# Side-chain replacements in a minibinder against GINS complex subunit 2

The target was GINS complex subunit 2, part of the eukaryotic DNA replication machinery. Its site combined helices and loops, with aromatic, aliphatic and charged side chains.

Target sequence: MNFSEIEFLAEDEIVEIIPNFSTKKPIELFAGSIGPLEAGLTTKVPLWAAAFLKQRHRCKIIPPEWMNIDSLENLKIKETEDRFLIPLPSVHMFEISQLILQHASNDVPNGDKIKTLLRDIIDIR

Starting 72-residue binder: MEEEKRKRIVKRFLQRLILKLELYIGIGKDNGSKEEIAKIVKKGKEAIKKNVTEPKYENKVEKFEKFFDSID

Predicted structure:
């Protein structure tokens, strides 16, 4: 069994999705609940649930606000100018982006460039 | 220390797996596996309550993970 505790923590982060199906009431889970879901309407869910639903073609994942070319280019510039580490938009920024690009790259505009920018930022840090 | 850390990690992984199985049931996909999945969820919850502590539960988690990967 191979675990990554860092990825587990990142998967608890809340992301937004647009489901393509509806539930009448929240889905009650062992720990917490999901939904209710309404087709076409944005809903907040844990990243693990977003990835689960995306893998089964049940939603579109909305990338976090910081996961775009403009924001990442700006972060890259600030990292180059400042020799001290700058706080990331999320503690788990790299894990979240990696999981989203792995499972939902078709929901990320310019995903290939986003990957390159993320790699560049890691290399500077 | 290492044994206690290992137990926590196994328990957290099992909990996440059980949550995924419950979500699978809850989204209402009709493939005939709901009752089998519900039995696995029940066993997983019982293992969590017993404070999964022994190496044999790693094998159970791996077996459940393979089953989860096989359903769709």
């Amino acid at each position: 069994m191979n675990f990554s505790e860092i990825e587990f923590l990142a998967e608890d982060e809340i992301v937004e999705i647009i489901p393509n199906f509806s539930t009448k009431k929240p889905i009650e889970l062992f720990a917490g609940s999901i939904g209710p879901l309404e087709a076409g309407l944005t809903t907040k869910v844990p990243l693990w649930a977003a990835a689960f639903l995306k893998q089964r073609h049940r939603c579109k994942i909305i990338p976090p606000e910081w996961m775009n070319i403009d924001s990442l280019e700006n972060l890259k510039i600030k990292e180059t100018e400042d020799r001290f580490l700058i706080p990331l938009p999320s503690v788990h920024m790299f894990e979240i982006s990696q999981l989203i690009l792995q499972h939902a790259s078709n929901d990320v505009p310019n995903g290939d460039k986003i990957k390159t920018l993320l790699r560049d930022i890691i290399d500077i840090r | 220390m290492e044994e206690e850390k290992r137990k926590r990690i196994v328990k957290r992984f099992l909990q996440r797996l059980i949550l995924k199985l419950e979500l699978y049931i809850g989204i209402g996909k009709d493939n005939g596996s709901k009752e089998e999945i519900a039995k696995i969820v029940k066993k997983g919850k019982e293992a969590i309550k017993k404070n999964v502590t022994e190496p044999k539960y790693e094998n159970k988690v791996e077996k459940f993970e393979k089953f989860f990967d096989s359903i769709d």

All structures and binding outcomes here were predictions from modeled interfaces, not measurements. Each variant was built on the current lead, initially the starting design, and its replacements were kept only if it outranked that lead.

## Variant 1

Tyrosine 24 to glutamate, phenylalanine 68 to aspartate and aspartate 72 to glutamate were together predicted to reduce affinity. Binder Glu24 still touched target Phe52 and gained a salt bridge to target Arg56. However, position 68 lost Phe52, and binder Arg16 lost its backbone hydrogen bond to target Phe8. The new charge pair apparently could not compensate.

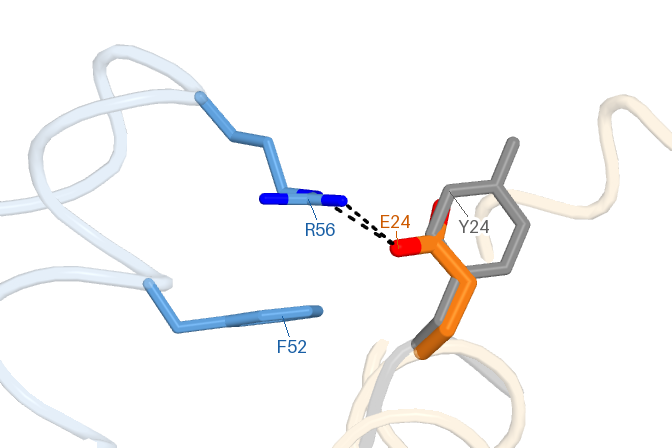
Tyrosine 24 to glutamate beside target Phe52 and Arg56, with the old side chain gray, the new one orange and target residues blue. These views use one predicted model apiece and draw its polar contacts as dashes; some don't hold up in repeat predictions, and the text doesn't count them.

## Variant 2

For phenylalanine 13 to tyrosine with lysine 20 to proline, the computed verdict was a large loss. No reliable pose emerged. Binder Lys20 had rested against target Trp48 and Phe52, and proline probably disrupted the first helix, which supplied most of the contacts.

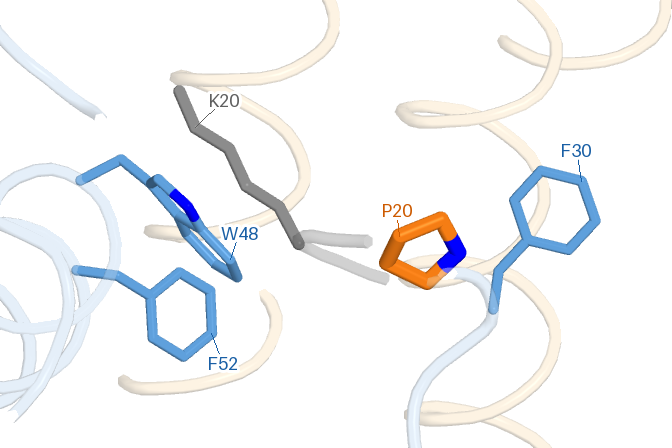
Lysine 20 to proline, overlaid on the earlier pose, near target Trp48 and Phe52.

## Variant 3

Isoleucine 9 to valine, leucine 19 to methionine and glutamate 22 to glutamine left the predicted hold about the same. All three kept their partners. Binder Gln22 still hydrogen-bonded to the backbone of target Phe30, suggesting that this contact needed a polar group but no charge.

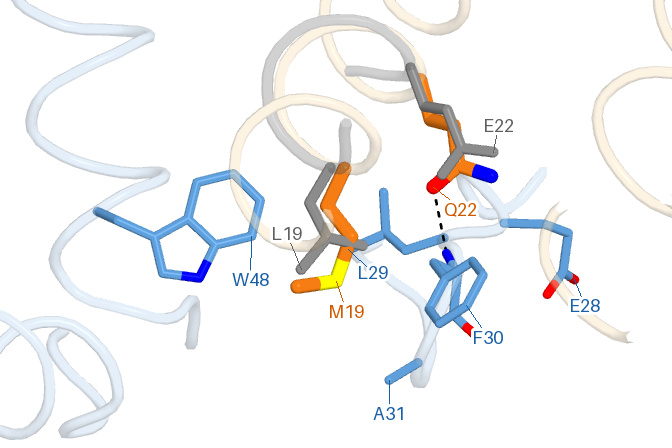
Leucine 19 to methionine and glutamate 22 to glutamine near target Leu29, Phe30 and Trp48.

## Variant 4

Phenylalanine 13 to histidine, leucine 23 to isoleucine and phenylalanine 68 to arginine came out as affinity-reducing in the model. The binder's placement became uncertain. Its Leu23 had nestled among target Ile27, Ile34, Trp48, Ala49 and Phe52, where isoleucine's earlier branch may have fitted poorly, though the other replacements also altered hydrophobic contacts.

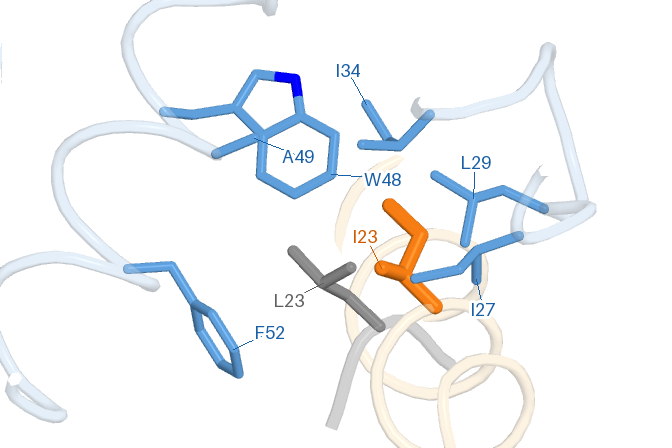
Leucine 23 to isoleucine, overlaid on the earlier pose, among target Ile27, Ile34, Trp48 and Phe52.

## Variant 5

Phenylalanine 13 to threonine with arginine 16 to glutamine gave a large predicted loss. No convincing complex formed. Binder Arg16 had lain against target Phe8 and Trp48 while pairing with target Glu11 and Asp12, and neutral glutamine could not reproduce those salt bridges.

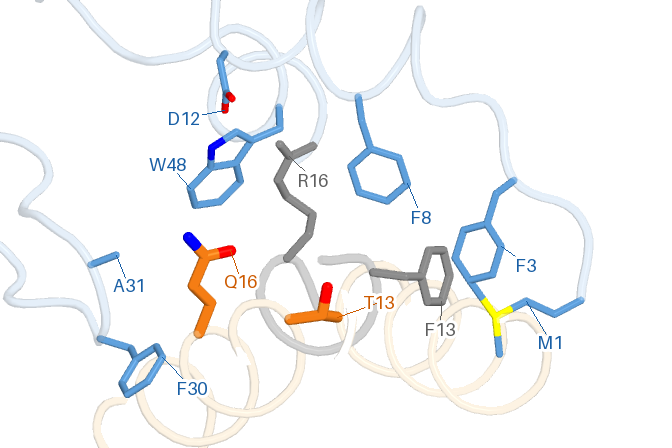
Arginine 16 to glutamine and phenylalanine 13 to threonine, overlaid on the earlier pose, near target Phe8, Asp12 and Trp48.

## Variant 6

After glutamate 22 to valine, tyrosine 24 to phenylalanine and valine 61 to isoleucine, the modeled hold was looser. The pose was unreliable. Two replacements were conservative, so I suspected binder Val22, whose side chain could not hydrogen-bond to target Phe30.

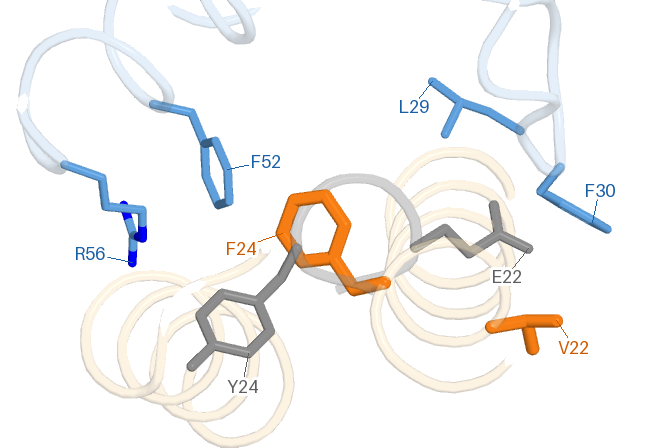
Glutamate 22 to valine and tyrosine 24 to phenylalanine, overlaid on the earlier pose, near target Phe30 and Phe52.

## Variant 7

Leucine 19 to serine with phenylalanine 68 to leucine was predicted to be affinity-neutral. Binder Leu68 still covered target Phe52. Binder Ser19 kept target Trp48 but gave up Leu29, Phe30 and Ala31, and binder Glu22 stopped packing against Phe30. The contacts did not explain why this cost so little.

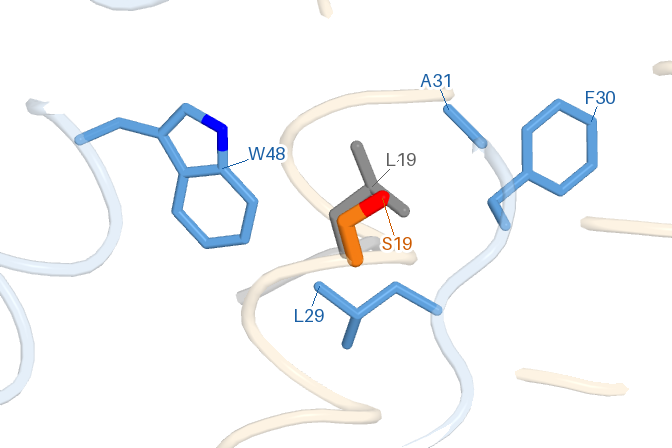
Leucine 19 to serine beside target Leu29, Phe30, Ala31 and Trp48.

## Variant 8

The computed verdict on glutamate 22 to tryptophan with valine 61 to isoleucine was a loss. The binder found no dependable position. A bulky indole plausibly could not mimic glutamate at the target's Phe30 backbone, although binder Ile61, replacing a contact with target Met1, remained a possible contributor.

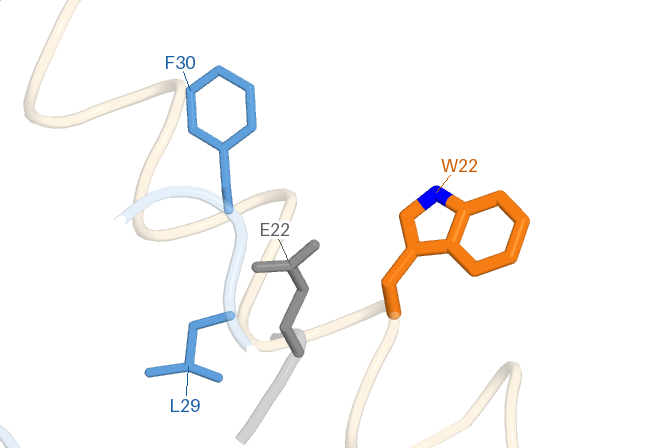
Glutamate 22 to tryptophan, overlaid on the earlier pose, beside target Leu29 and Phe30.

## Variant 9

Glutamine 15 to aspartate, leucine 19 to valine and lysine 45 to tryptophan made the predicted hold far looser. No trustworthy pose remained. All three original side chains had touched target Phe30, so changing charge, branching and bulk together may have spoiled the fit around that ring.

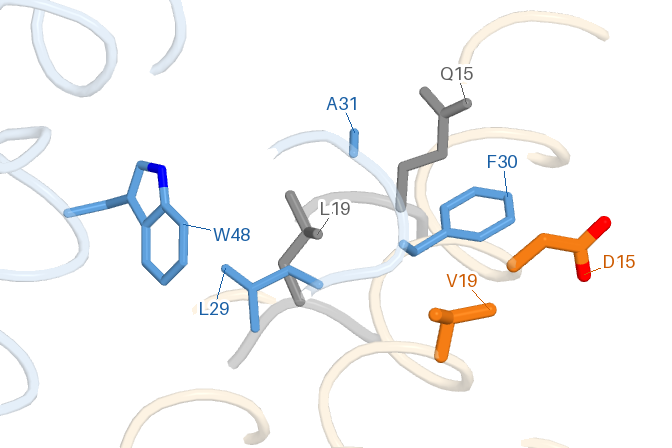
Leucine 19 to valine and glutamine 15 to aspartate, overlaid on the earlier pose, near target Phe30 and Trp48.

## Variant 10

Leucine 19 to phenylalanine with glutamate 22 to leucine sharply reduced predicted affinity. Docking was uncertain. Binder Leu22 lacked a polar group for the target backbone, while binder Phe19 may have crowded the space between the target's Leu29–Ala31 loop and Trp48.

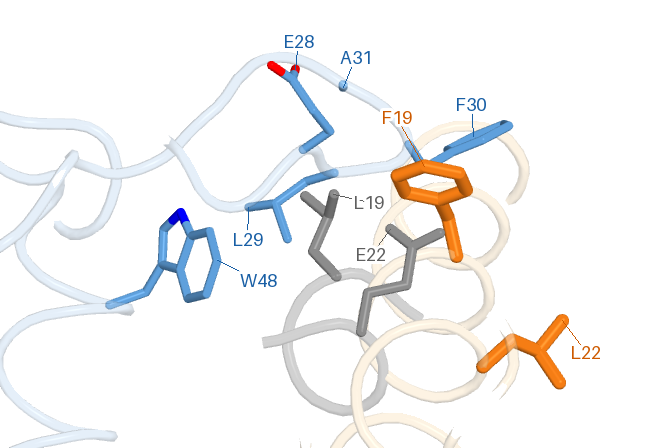
Leucine 19 to phenylalanine and glutamate 22 to leucine, overlaid on the earlier pose, near target Leu29, Phe30 and Trp48.

## Variant 11

For isoleucine 9 to leucine with glutamine 15 to isoleucine, the modeled verdict was neutral. Binder position 9 traded target Phe3 for Glu5 and Phe8, and position 15 stayed against target Phe30. Packing seemed to have been rearranged without net benefit.

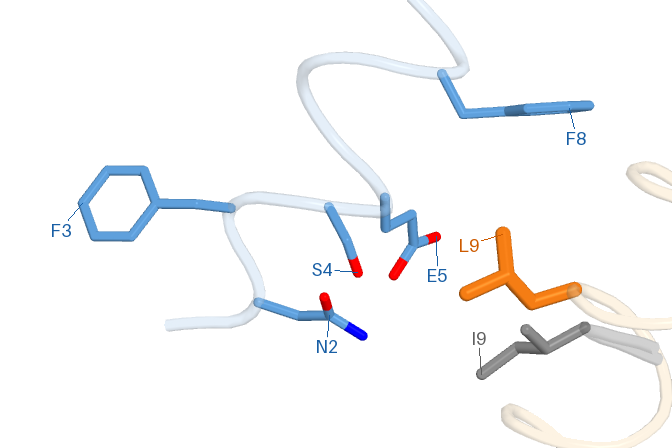
Isoleucine 9 to leucine near target Phe3, Glu5 and Phe8.

## Variant 12

Glutamine 15 to isoleucine, isoleucine 71 to leucine and aspartate 72 to proline tightened the predicted hold. This became the current lead. Binder Ile15 offered target Phe30 a nonpolar surface, but had brought no gain in variant 11. The two tail positions only grazed target Arg56, before and after, so the contacts left the improvement unexplained.

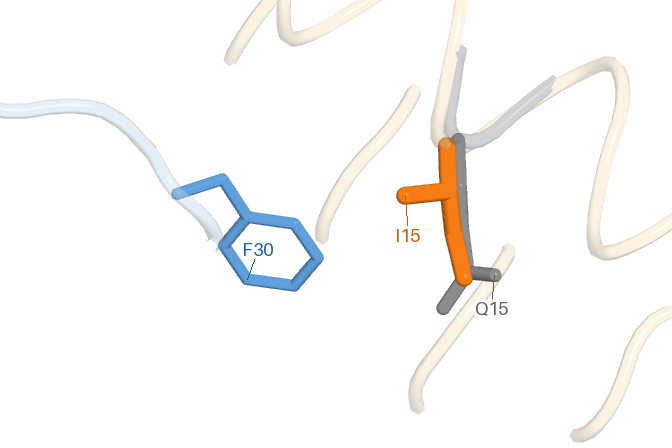
Glutamine 15 to isoleucine beside target Phe30.

## Variant 13

Isoleucine 15 to valine with glutamate 22 to alanine was computed to be strongly affinity-reducing. The model could not place the binder reliably. Both side chains at target Phe30 shrank, and alanine could not reach its backbone, a likely source of the damage.

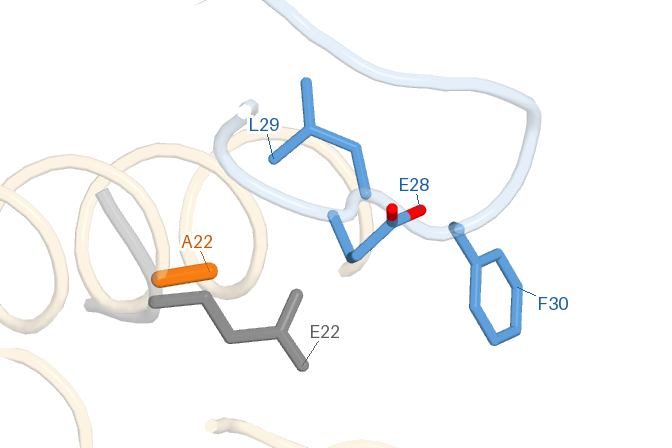
Glutamate 22 to alanine near target Glu28, Leu29 and Phe30.

## Variant 14

Phenylalanine 13 to leucine, glutamate 22 to valine and tyrosine 24 to glutamate produced a large predicted loss. No credible pose appeared. Binder position 22 again lost its polar group, and the rings contacting target Phe8 and Phe52 went too, so the cause could not be isolated.

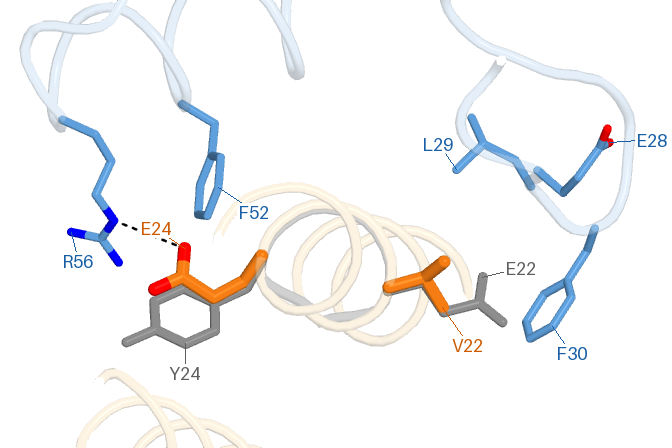
Glutamate 22 to valine and tyrosine 24 to glutamate near target Phe30, Phe52 and Arg56.

## Variant 15

With arginine 16 to tyrosine, phenylalanine 68 to leucine and leucine 71 to glycine, the modeled hold was much looser. The arrangement was uncertain. Binder Leu68 had been tolerated earlier and position 71 was peripheral, which pointed toward Tyr16 and its lack of charge for target Glu11 and Asp12.

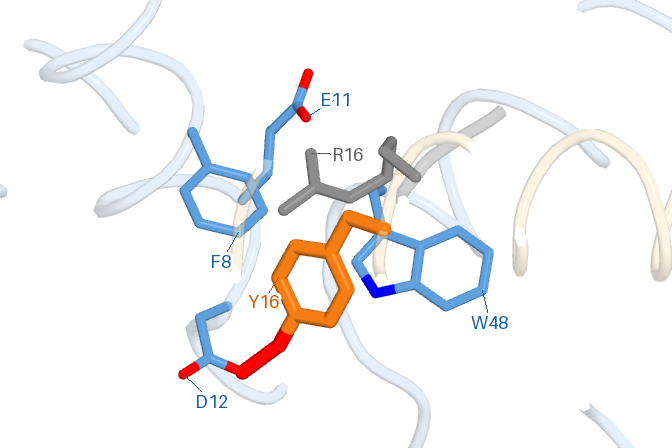
Arginine 16 to tyrosine among target Phe8, Glu11, Asp12 and Trp48.

## Variant 16

Arginine 6 to glutamate, arginine 16 to asparagine and glutamate 62 to aspartate greatly lowered predicted affinity. No well-defined complex resulted. Binder positions 6 and 62 had sat by target Phe3 and Met1, respectively. The likelier culprit was binder Asn16, too short and uncharged to replace arginine's salt bridges.

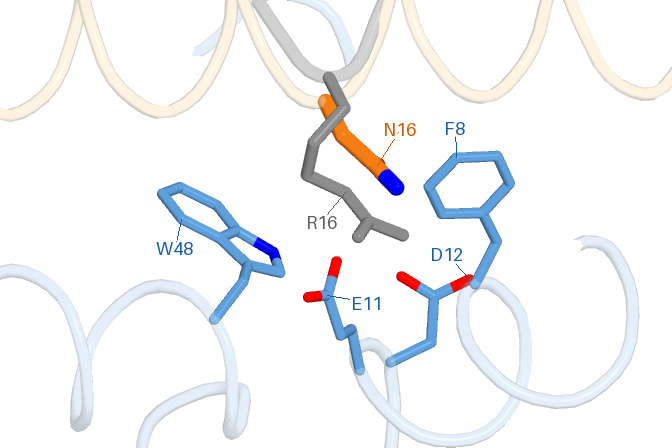
Arginine 16 to asparagine among target Phe8, Glu11, Asp12 and Trp48.

## Variant 17

The computed verdict on phenylalanine 13 to arginine with lysine 29 to serine was a gain. It became the current lead. Binder Arg13 kept target Phe8 but left Phe3, while position 29 had no lasting contact either way.

Nearby, binder Lys5 reached target Asn2 and binder Arg8 formed a salt bridge with target Glu5, as other contacts with target Met1 and Phe3 disappeared. Arginine may have suited this acidic region while its long stem preserved packing, though neither replacement was tested alone.

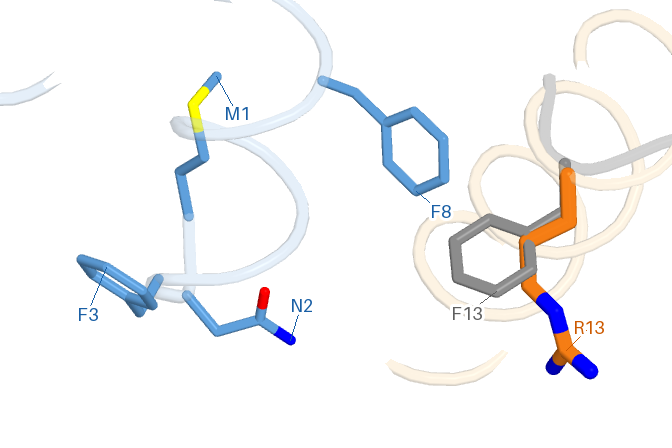
Phenylalanine 13 to arginine near target Met1, Asn2, Phe3 and Phe8.

## Variant 18

Lysine 11 to arginine with asparagine 59 to alanine made the predicted hold neither tighter nor looser. Neither binder position engaged the target consistently, before or after, which probably explained the tolerance.

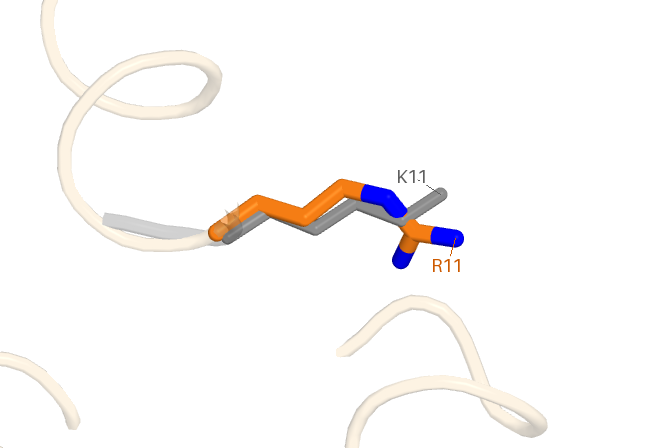
Lysine 11 to arginine, with no target residue close enough to draw.

## Variant 19

Leucine 19 to methionine with glutamate 22 to tryptophan was predicted to be strongly affinity-reducing. Binder Met19 kept all of leucine's partners, but Trp22 merely brushed target Glu28 and Leu29, losing the hydrogen bond to Phe30.

The binder's Lys5 and Arg8 contacts also vanished, although its Ile15 regained target Phe30 and its Arg16 regained the bond to target Phe8. Since methionine had been tolerated in variant 3, tryptophan was the likelier cause.

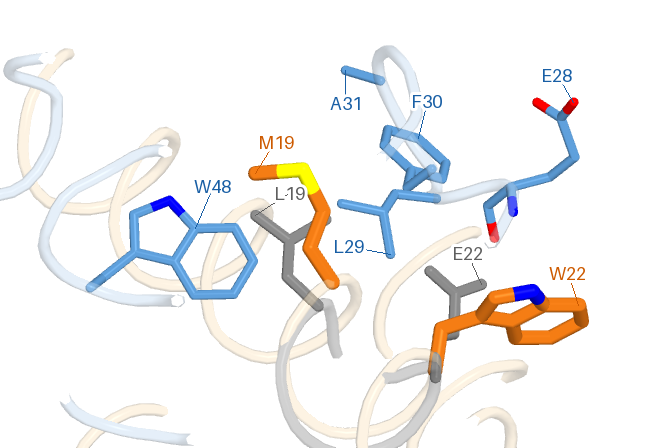
Leucine 19 to methionine and glutamate 22 to tryptophan near target Glu28, Leu29, Phe30 and Trp48.

## What the predictions favored

The best design was variant 17, carrying Arg13, Ile15, Ser29, Leu71 and Pro72. It had a confidently modeled interface and far better predicted binding than the start.

Final sequence: MEEEKRKRIVKRRLIRLILKLELYIGIGSDNGSKEEIAKIVKKGKEAIKKNVTEPKYENKVEKFEKFFDSLP

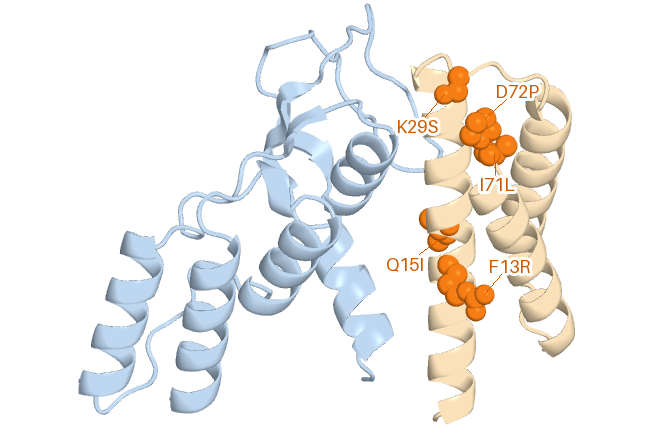
The final complex, with the target pale blue, the binder pale orange and side chains differing from the start as orange spheres.

The predictions favored two anchors on the binder's first helix: Arg16, pairing with target Glu11 and Asp12, and glutamate or glutamine at 22, hydrogen-bonding to the target's Phe30 backbone. Every variant lacking either fared worse, though always alongside other replacements.

Binder Leu23 filled the hydrophobic patch around target Trp48 and Phe52, supported by binder Lys20, Tyr24, Ile27 and phenylalanine or leucine at 68. Position 19 tolerated leucine, methionine and even serine. Toward the target's acidic N-terminal helix, the best model used binder Arg8 against Glu5 and Arg13 against Phe8.

The predictions argued against uncharged residues at binder position 16 and hydrophobic ones at 22 and, more tentatively, against proline within the first helix or charged residues at 68.